The target was a type II toxin-antitoxin system mRNA interferase toxin of the RelE/StbE family, from an Acidobacteriota bacterium.

Target sequence: MEVRWLKRALANLEAEAEYISRDSHAAAQRVVLAIERAVQLLASHPAMGRPGRIEGTRELVVMRTPYIIPYRVREDKVEVLRVFHTEVAAKSVRQNEK

Starting minibinder sequence: NLSNEPGSPAARLDRQLVRLSTDYTFMNLFGELKDKAGEDLKEVIEAGASKETINEYKAEFEYITKFFLKYKRLYEELKAEIAAQ

A model of the two together, with the target as the first chain:
Amino acid sequence: MEVRWLKRALANLEAEAEYISRDSHAAAQRVVLAIERAVQLLASHPAMGRPGRIEGTRELVVMRTPYIIPYRVREDKVEVLRVFHTEVAAKSVRQNEK
Amino acid sequence: NLSNEPGSPAARLDRQLVRLSTDYTFMNLFGELKDKAGEDLKEVIEAGASKETINEYKAEFEYITKFFLKYKRLYEELKAEIAAQ
């Protein structure tokens, strides 16, 4: 099955690469490659993620990282919707509650 | 042995080489994603997809192309900087 990266997921991936690179380029490389490998697994195993928060979507936890990959299967493609860092998402919710 | 000092020329070069490897890796990864997005765009155009669909694929291709060109530039600039040392 082919993989298609949606624009927001591409933006998420690059933003995380830049954010991590401020502290360590080696860590940024390892994280980005881990995410890419996890997405390649979805191409072969599109049902391996859990049901997502939005109907018709699924979520893959990227093992040994704090990243989750919301995705969906459409027209024989795995569409990567987002790349979320769970701690950043939790922090944003707390700040918005003020 | 000053090669392990954080501010030494050798330590600085080591960090530059790690960054060079990282920029090269990102350039190649985004280059592969760019090539795939370009082929997908070509395919949807040839299939007569809707204008909305073509615009979505075009936006994805243009976005990843910007990332590819960014890391290509960063890689080439750092490589030249290291070679001049």

All structures and binding outcomes described here were computed, and none was measured.

The S21Y+K36R mutant was expected to bind far more weakly than its parent, the starting design. Binder Ser21 had grazed target Gln29, and binder Lys36 had formed a salt bridge with target Glu2. Arginine kept the positive charge, while tyrosine added considerable bulk. The mutant could not be placed reliably on the target, so neither substitution could be singled out.

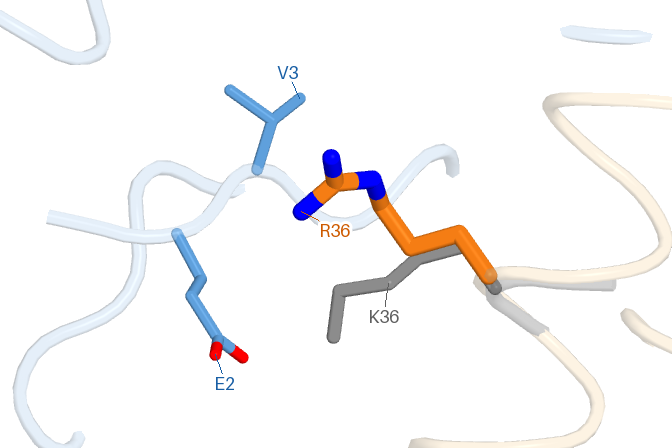
K36R near target Glu2 and Val3, with the old side chain in gray, the new one in orange and target residues in blue. Throughout, dashed lines are the polar contacts of just the one model drawn; some don't hold up in repeat predictions, and the text doesn't count them.

Where Y57W+F67N was introduced, predicted affinity fell steeply. In the parent's second helix, Tyr57 lay against target Arg4 and hydrogen-bonded to target Lys77, while Phe67 covered target Leu10, Ala11 and Glu14. No dependable complex emerged. A small polar asparagine may have suited that partly nonpolar patch poorly, although the larger ring at 57 could also have contributed.

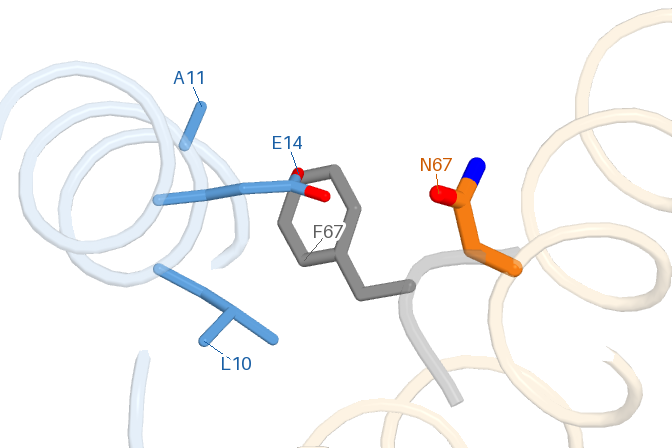
F67N with target Leu10, Ala11 and Glu14.

Mutant T25N+Y57E had much lower computed affinity than the parent, and its placement was uncertain. Binder Thr25 had hydrogen-bonded to target Gln29 and touched target Leu33. Asparagine remained polar but lacked threonine's methyl group, and glutamate removed the ring that had met target Arg4. Lost packing at either site was a plausible cause.

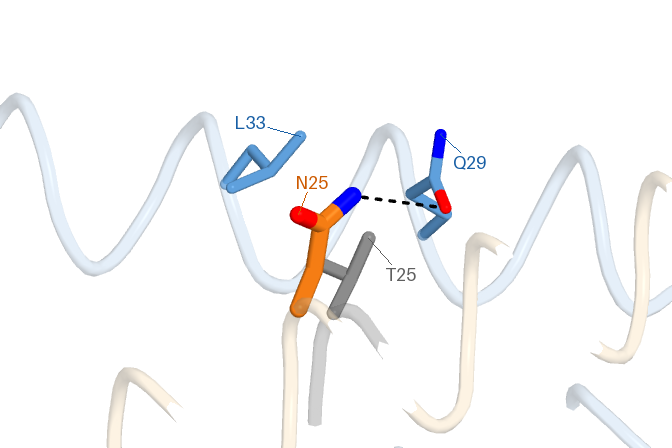
T25N with target Gln29 and Leu33.

According to the structural model, Y57E+F67H greatly decreased binding, leaving no well-defined bound arrangement. Glutamate offered a charge complementary to target Arg4 and Lys77, and histidine offered a ring, albeit a smaller and more polar one, to target Leu10 and Ala11. Together they apparently could not replace the packing of binder Tyr57 and Phe67.

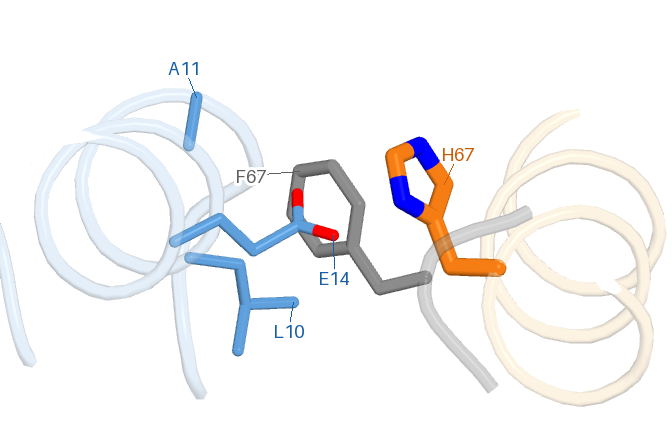
F67H with target Leu10, Ala11 and Glu14.

S21T+D40L was expected to leave binding about as it was, and the parent was retained. Binder Thr21, like serine, only brushed target Gln29. Binder Asp40 had paired with target Lys77 while sitting near the like-charged target Glu2; leucine instead packed against target Arg4 and Lys77. Elsewhere, binder Phe67 lost contact with target Ala11, and binder Tyr71 with target Glu14. Gains and losses may have cancelled.

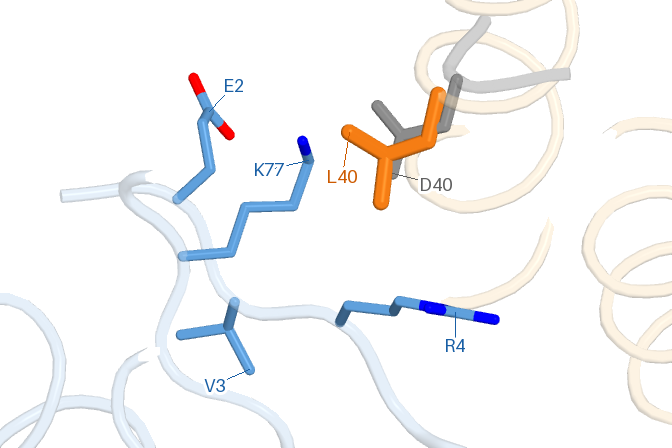
D40L with target Glu2, Val3, Arg4 and Lys77.

With R19L+Y57W, modelled affinity dropped sharply and no reliable complex was obtained. The substitutions replaced binder Arg19, which had rested on target His25, and removed the Tyr57 hydroxyl from beside target Lys77. Every mutant altering binder Tyr57 had fared badly, suggesting a preference for tyrosine, but each had carried a second substitution.

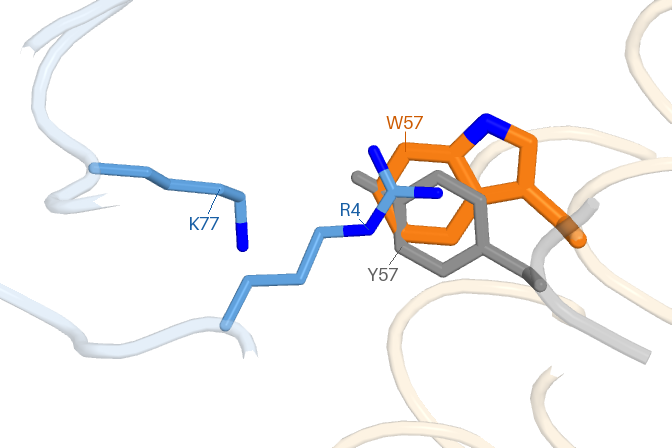
Y57W with target Arg4 and Lys77.

For R19T+A59R, predicted affinity was far below the parent's. Binder Thr19 still touched target His25, and binder position 59 made no consistent target contact as either alanine or arginine. The only loss was packing between binder Thr22 and target Gln29, so the contacts did not explain a decline this large.

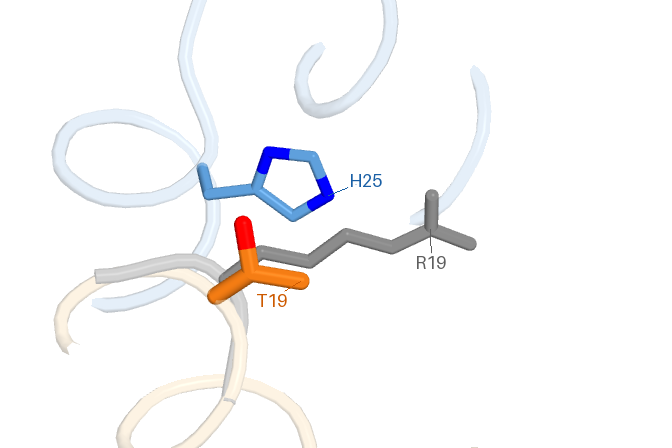
R19T with target His25.

In the model, Y63L+F67L increased binding, and this mutant became the parent. Binder Leu63 kept tyrosine's contacts with target Lys7 and Leu10 but not Ala11. Binder Leu67 retained only target Glu14, giving up Leu10 and Ala11, while binder Tyr57 gained a hydrogen bond to target Arg4. Two aromatic rings one helical turn apart may have crowded this surface, with the smaller leucines letting the helix settle better.

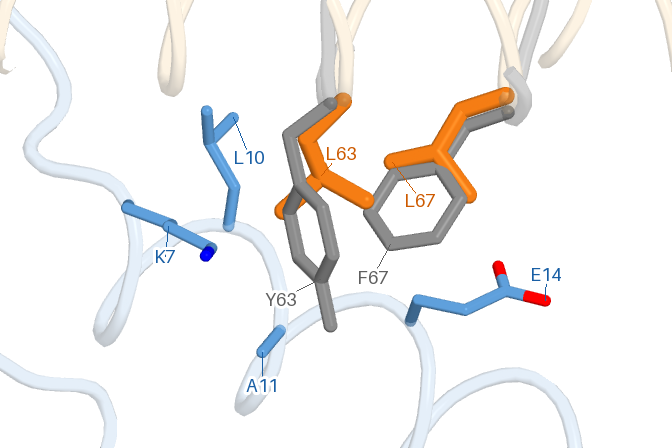
Y63L+F67L with target Lys7, Leu10, Ala11 and Glu14.

T22L+K70D was expected to weaken binding severely relative to the new parent, and it yielded no trustworthy placement. Binder Thr22 had hydrogen-bonded to target Gln29 and the backbone of target His25, but a leucine side chain could form no hydrogen bonds. Binder Lys70 had formed salt bridges with target Glu14 and Glu18, which aspartate would probably repel. Either change could have been responsible.

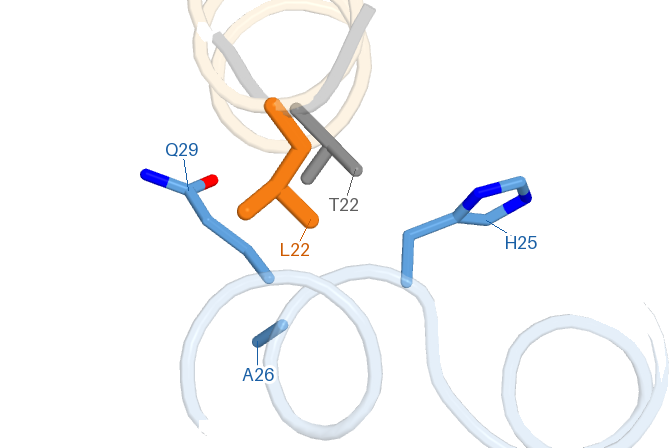
T22L, overlaid on the parent's pose, with target His25, Ala26 and Gln29.

Where I64A+L67F was made, predicted affinity climbed, and both substitutions were carried forward into a new parent. The restored binder Phe67 again covered target Leu10, Ala11 and Glu14, whereas Ala64 barely reached target Leu10, against which isoleucine had packed. Target Leu10 lost binder Leu63 but gained binder Leu33, and binder Phe30 gained target Glu14. Trimming position 64 may have made room for the ring and let the first helix approach, although the two effects were not separated.

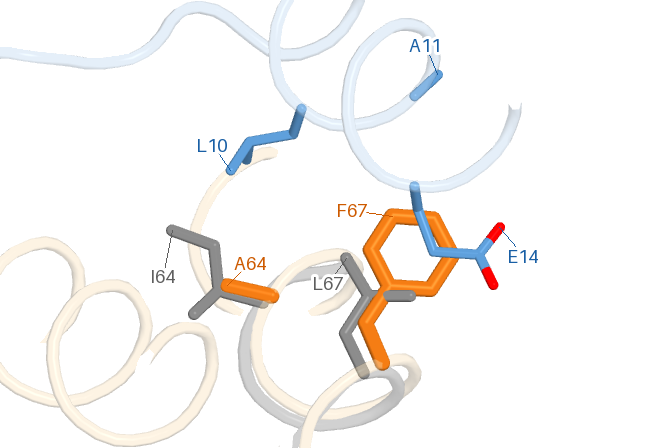
I64A+L67F with target Leu10, Ala11 and Glu14.

Mutant R19E+K36Q had a computed affinity similar to the parent's and was not adopted. Binder position 19 still contacted target His25 despite the charge reversal. Binder Gln36 only skimmed target Glu2 and Val3, giving up lysine's salt bridge to Glu2 but also its like-charge proximity to target Lys77. That salt bridge therefore seemed to bring little net benefit.

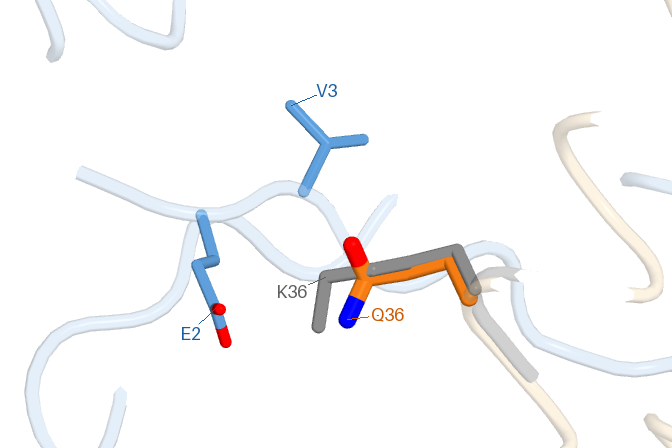
K36Q with target Glu2 and Val3.

According to the model, T22S+D40Y left binding essentially unaffected, so the parent stayed. Binder Ser22 touched target His25 but lost threonine's hydrogen bonds and its packing against target Gln29. Binder Tyr40 exchanged a salt bridge for packing across target Glu2, Val3, Arg4 and Lys77, with hydrogen bonds to Glu2 and the Val3 backbone. Binder Glu43 took over the pairing with target Lys77. These gains along the target's strands may have offset the losses at 22.

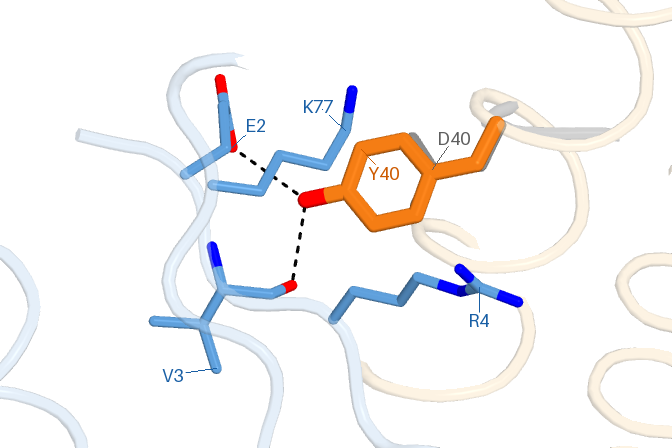
D40Y with target Glu2, Val3, Arg4 and Lys77.

L29H+F30K was predicted to weaken binding greatly. In the parent's first helix, Leu29 lay against target Glu36, and Phe30 against target Leu13 and Glu14. Although the glutamates might have seemed suitable partners for histidine and lysine, the mutant had no clear binding mode. This surface probably required nonpolar packing more than additional polar groups.

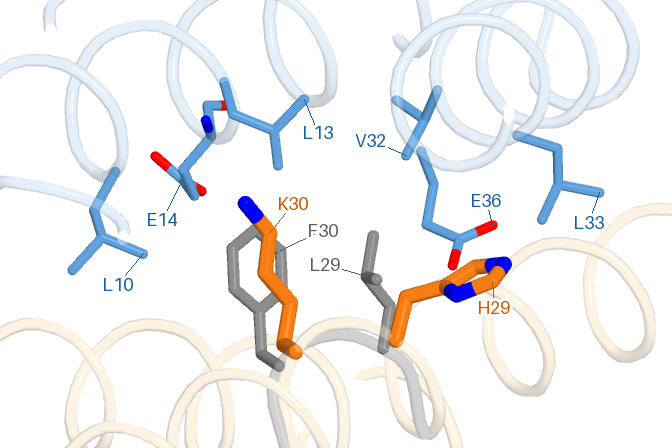
L29H+F30K, overlaid on the parent's pose, with target Leu10, Leu13, Glu14, Val32, Leu33 and Glu36.

With A59W+L63W, modelled affinity declined. Binder Trp59 packed against target Lys7, which alanine had scarcely reached, and Trp63 kept leucine's contacts with target Lys7 and Ala11. In the binder's other helix, Thr22 lost its packing against target Gln29, while Lys36 and Glu43 no longer sat near like charges on the target. The bulky rings may have shifted the binder enough to outweigh the added contact.

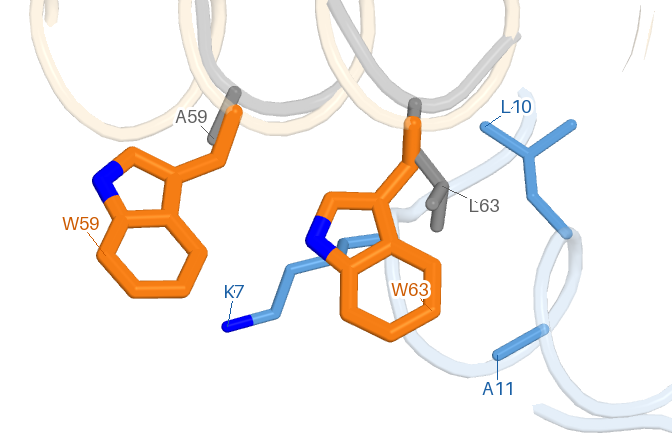
A59W+L63W with target Lys7, Leu10 and Ala11.

Mutant L63R+F67M had far lower predicted affinity than the parent and sat differently on the target. Binder Arg63 made no stable contact where leucine had met target Lys7 and Ala11. Binder Met67 merely grazed target Glu14 and no longer covered target Leu10 or Ala11. Repulsion from target Lys7, loss of the flat ring, or both may have dislodged the helix.

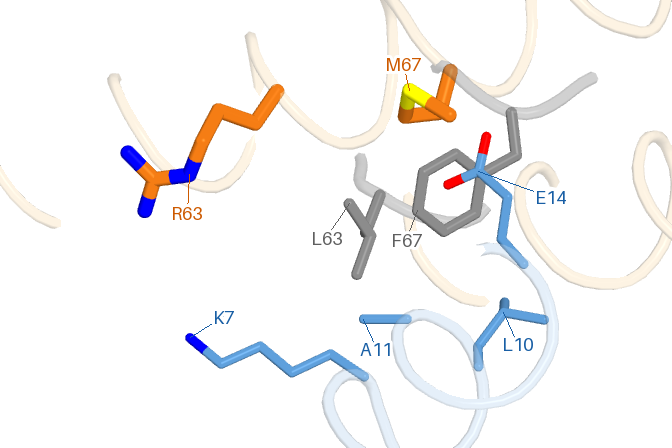
L63R+F67M with target Lys7, Leu10, Ala11 and Glu14.

The structural model indicated that S21E+E60R decreased binding. Binder Glu21 touched target Gln29 without serine's hydrogen bond. Binder Arg60 still packed against target Leu6 and Lys7 but lost glutamate's salt bridge to target Arg4. That arginine lost its packing with binder Tyr57, lay near the like-charged binder Lys36 and paired with binder Asp40, which released target Lys77. The charge reversal probably disturbed this network, though the change at 21 may have contributed.

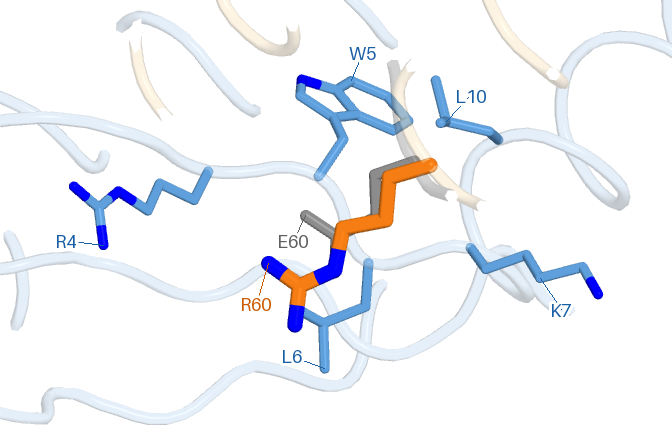
E60R with target Arg4, Trp5, Leu6, Lys7 and Leu10.

T22N+Y71L was expected to weaken binding drastically, and no credible complex was predicted. Asparagine, although polar, may have had the wrong shape to reproduce the hydrogen bonds from binder Thr22 to target His25 and Gln29. Leucine lacked the ring and hydroxyl with which binder Tyr71 had engaged target Glu14. Their separate costs remained unresolved.

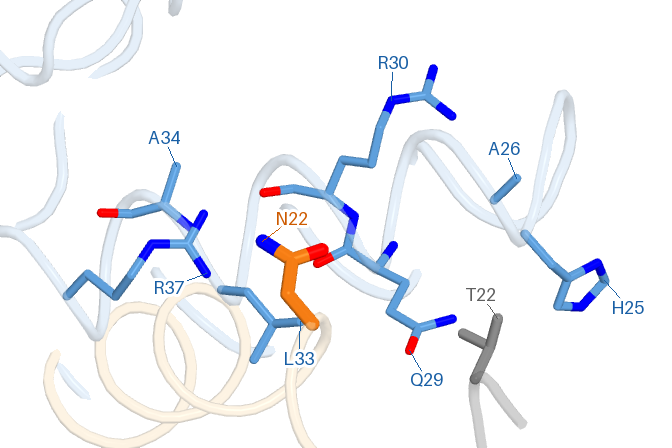
T22N, overlaid on the parent's pose, with target His25, Ala26, Gln29, Arg30, Leu33, Ala34 and Arg37.

The best design overall was the parent produced by I64A+L67F. Because position 67 had reverted to phenylalanine, it differed from the starting design only by Y63L+I64A, yet its predicted binding was far better.

Final sequence: NLSNEPGSPAARLDRQLVRLSTDYTFMNLFGELKDKAGEDLKEVIEAGASKETINEYKAEFELATKFFLKYKRLYEELKAEIAAQ

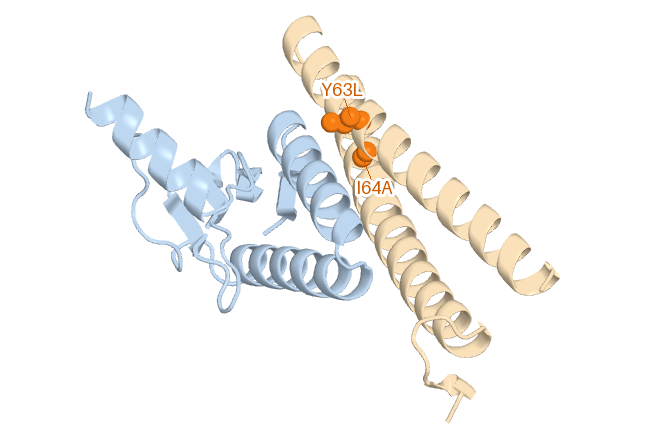
The final complex, with the target in pale blue, the binder in pale orange and the Y63L+I64A side chains as orange spheres.

Overall, the predictions favored a nonpolar binding face with polar anchors around it. Binder Phe26 lay across target Ala17, Ala28, Gln29 and Val32, Phe30 against target Leu13 and Glu14, and binder Leu33 against target Trp5 and Leu10. Around target Lys7, Leu10 and Ala11, the best combination was one aromatic ring at binder position 67, a medium aliphatic residue at 63 and a small one at 64. The anchors were the small hydroxyl side chains of binder Thr22 and Thr25 at target Gln29, Tyr57 and acidic Glu60 at target Arg4, basic Lys70 at target Glu14 and Glu18, and Tyr71 at target Glu14. Binder position 40 accepted leucine or tyrosine, and 36 accepted glutamine, without a predicted gain.

The predictions disfavored mutants with polar residues at binder positions 29, 30 or 67, tryptophan or arginine at 59 or 63, reversed charges at 60 or 70, larger side chains at 22, or replacements for Tyr57 or Tyr71. Because every mutant combined two substitutions, these preferences at single positions remained inferences.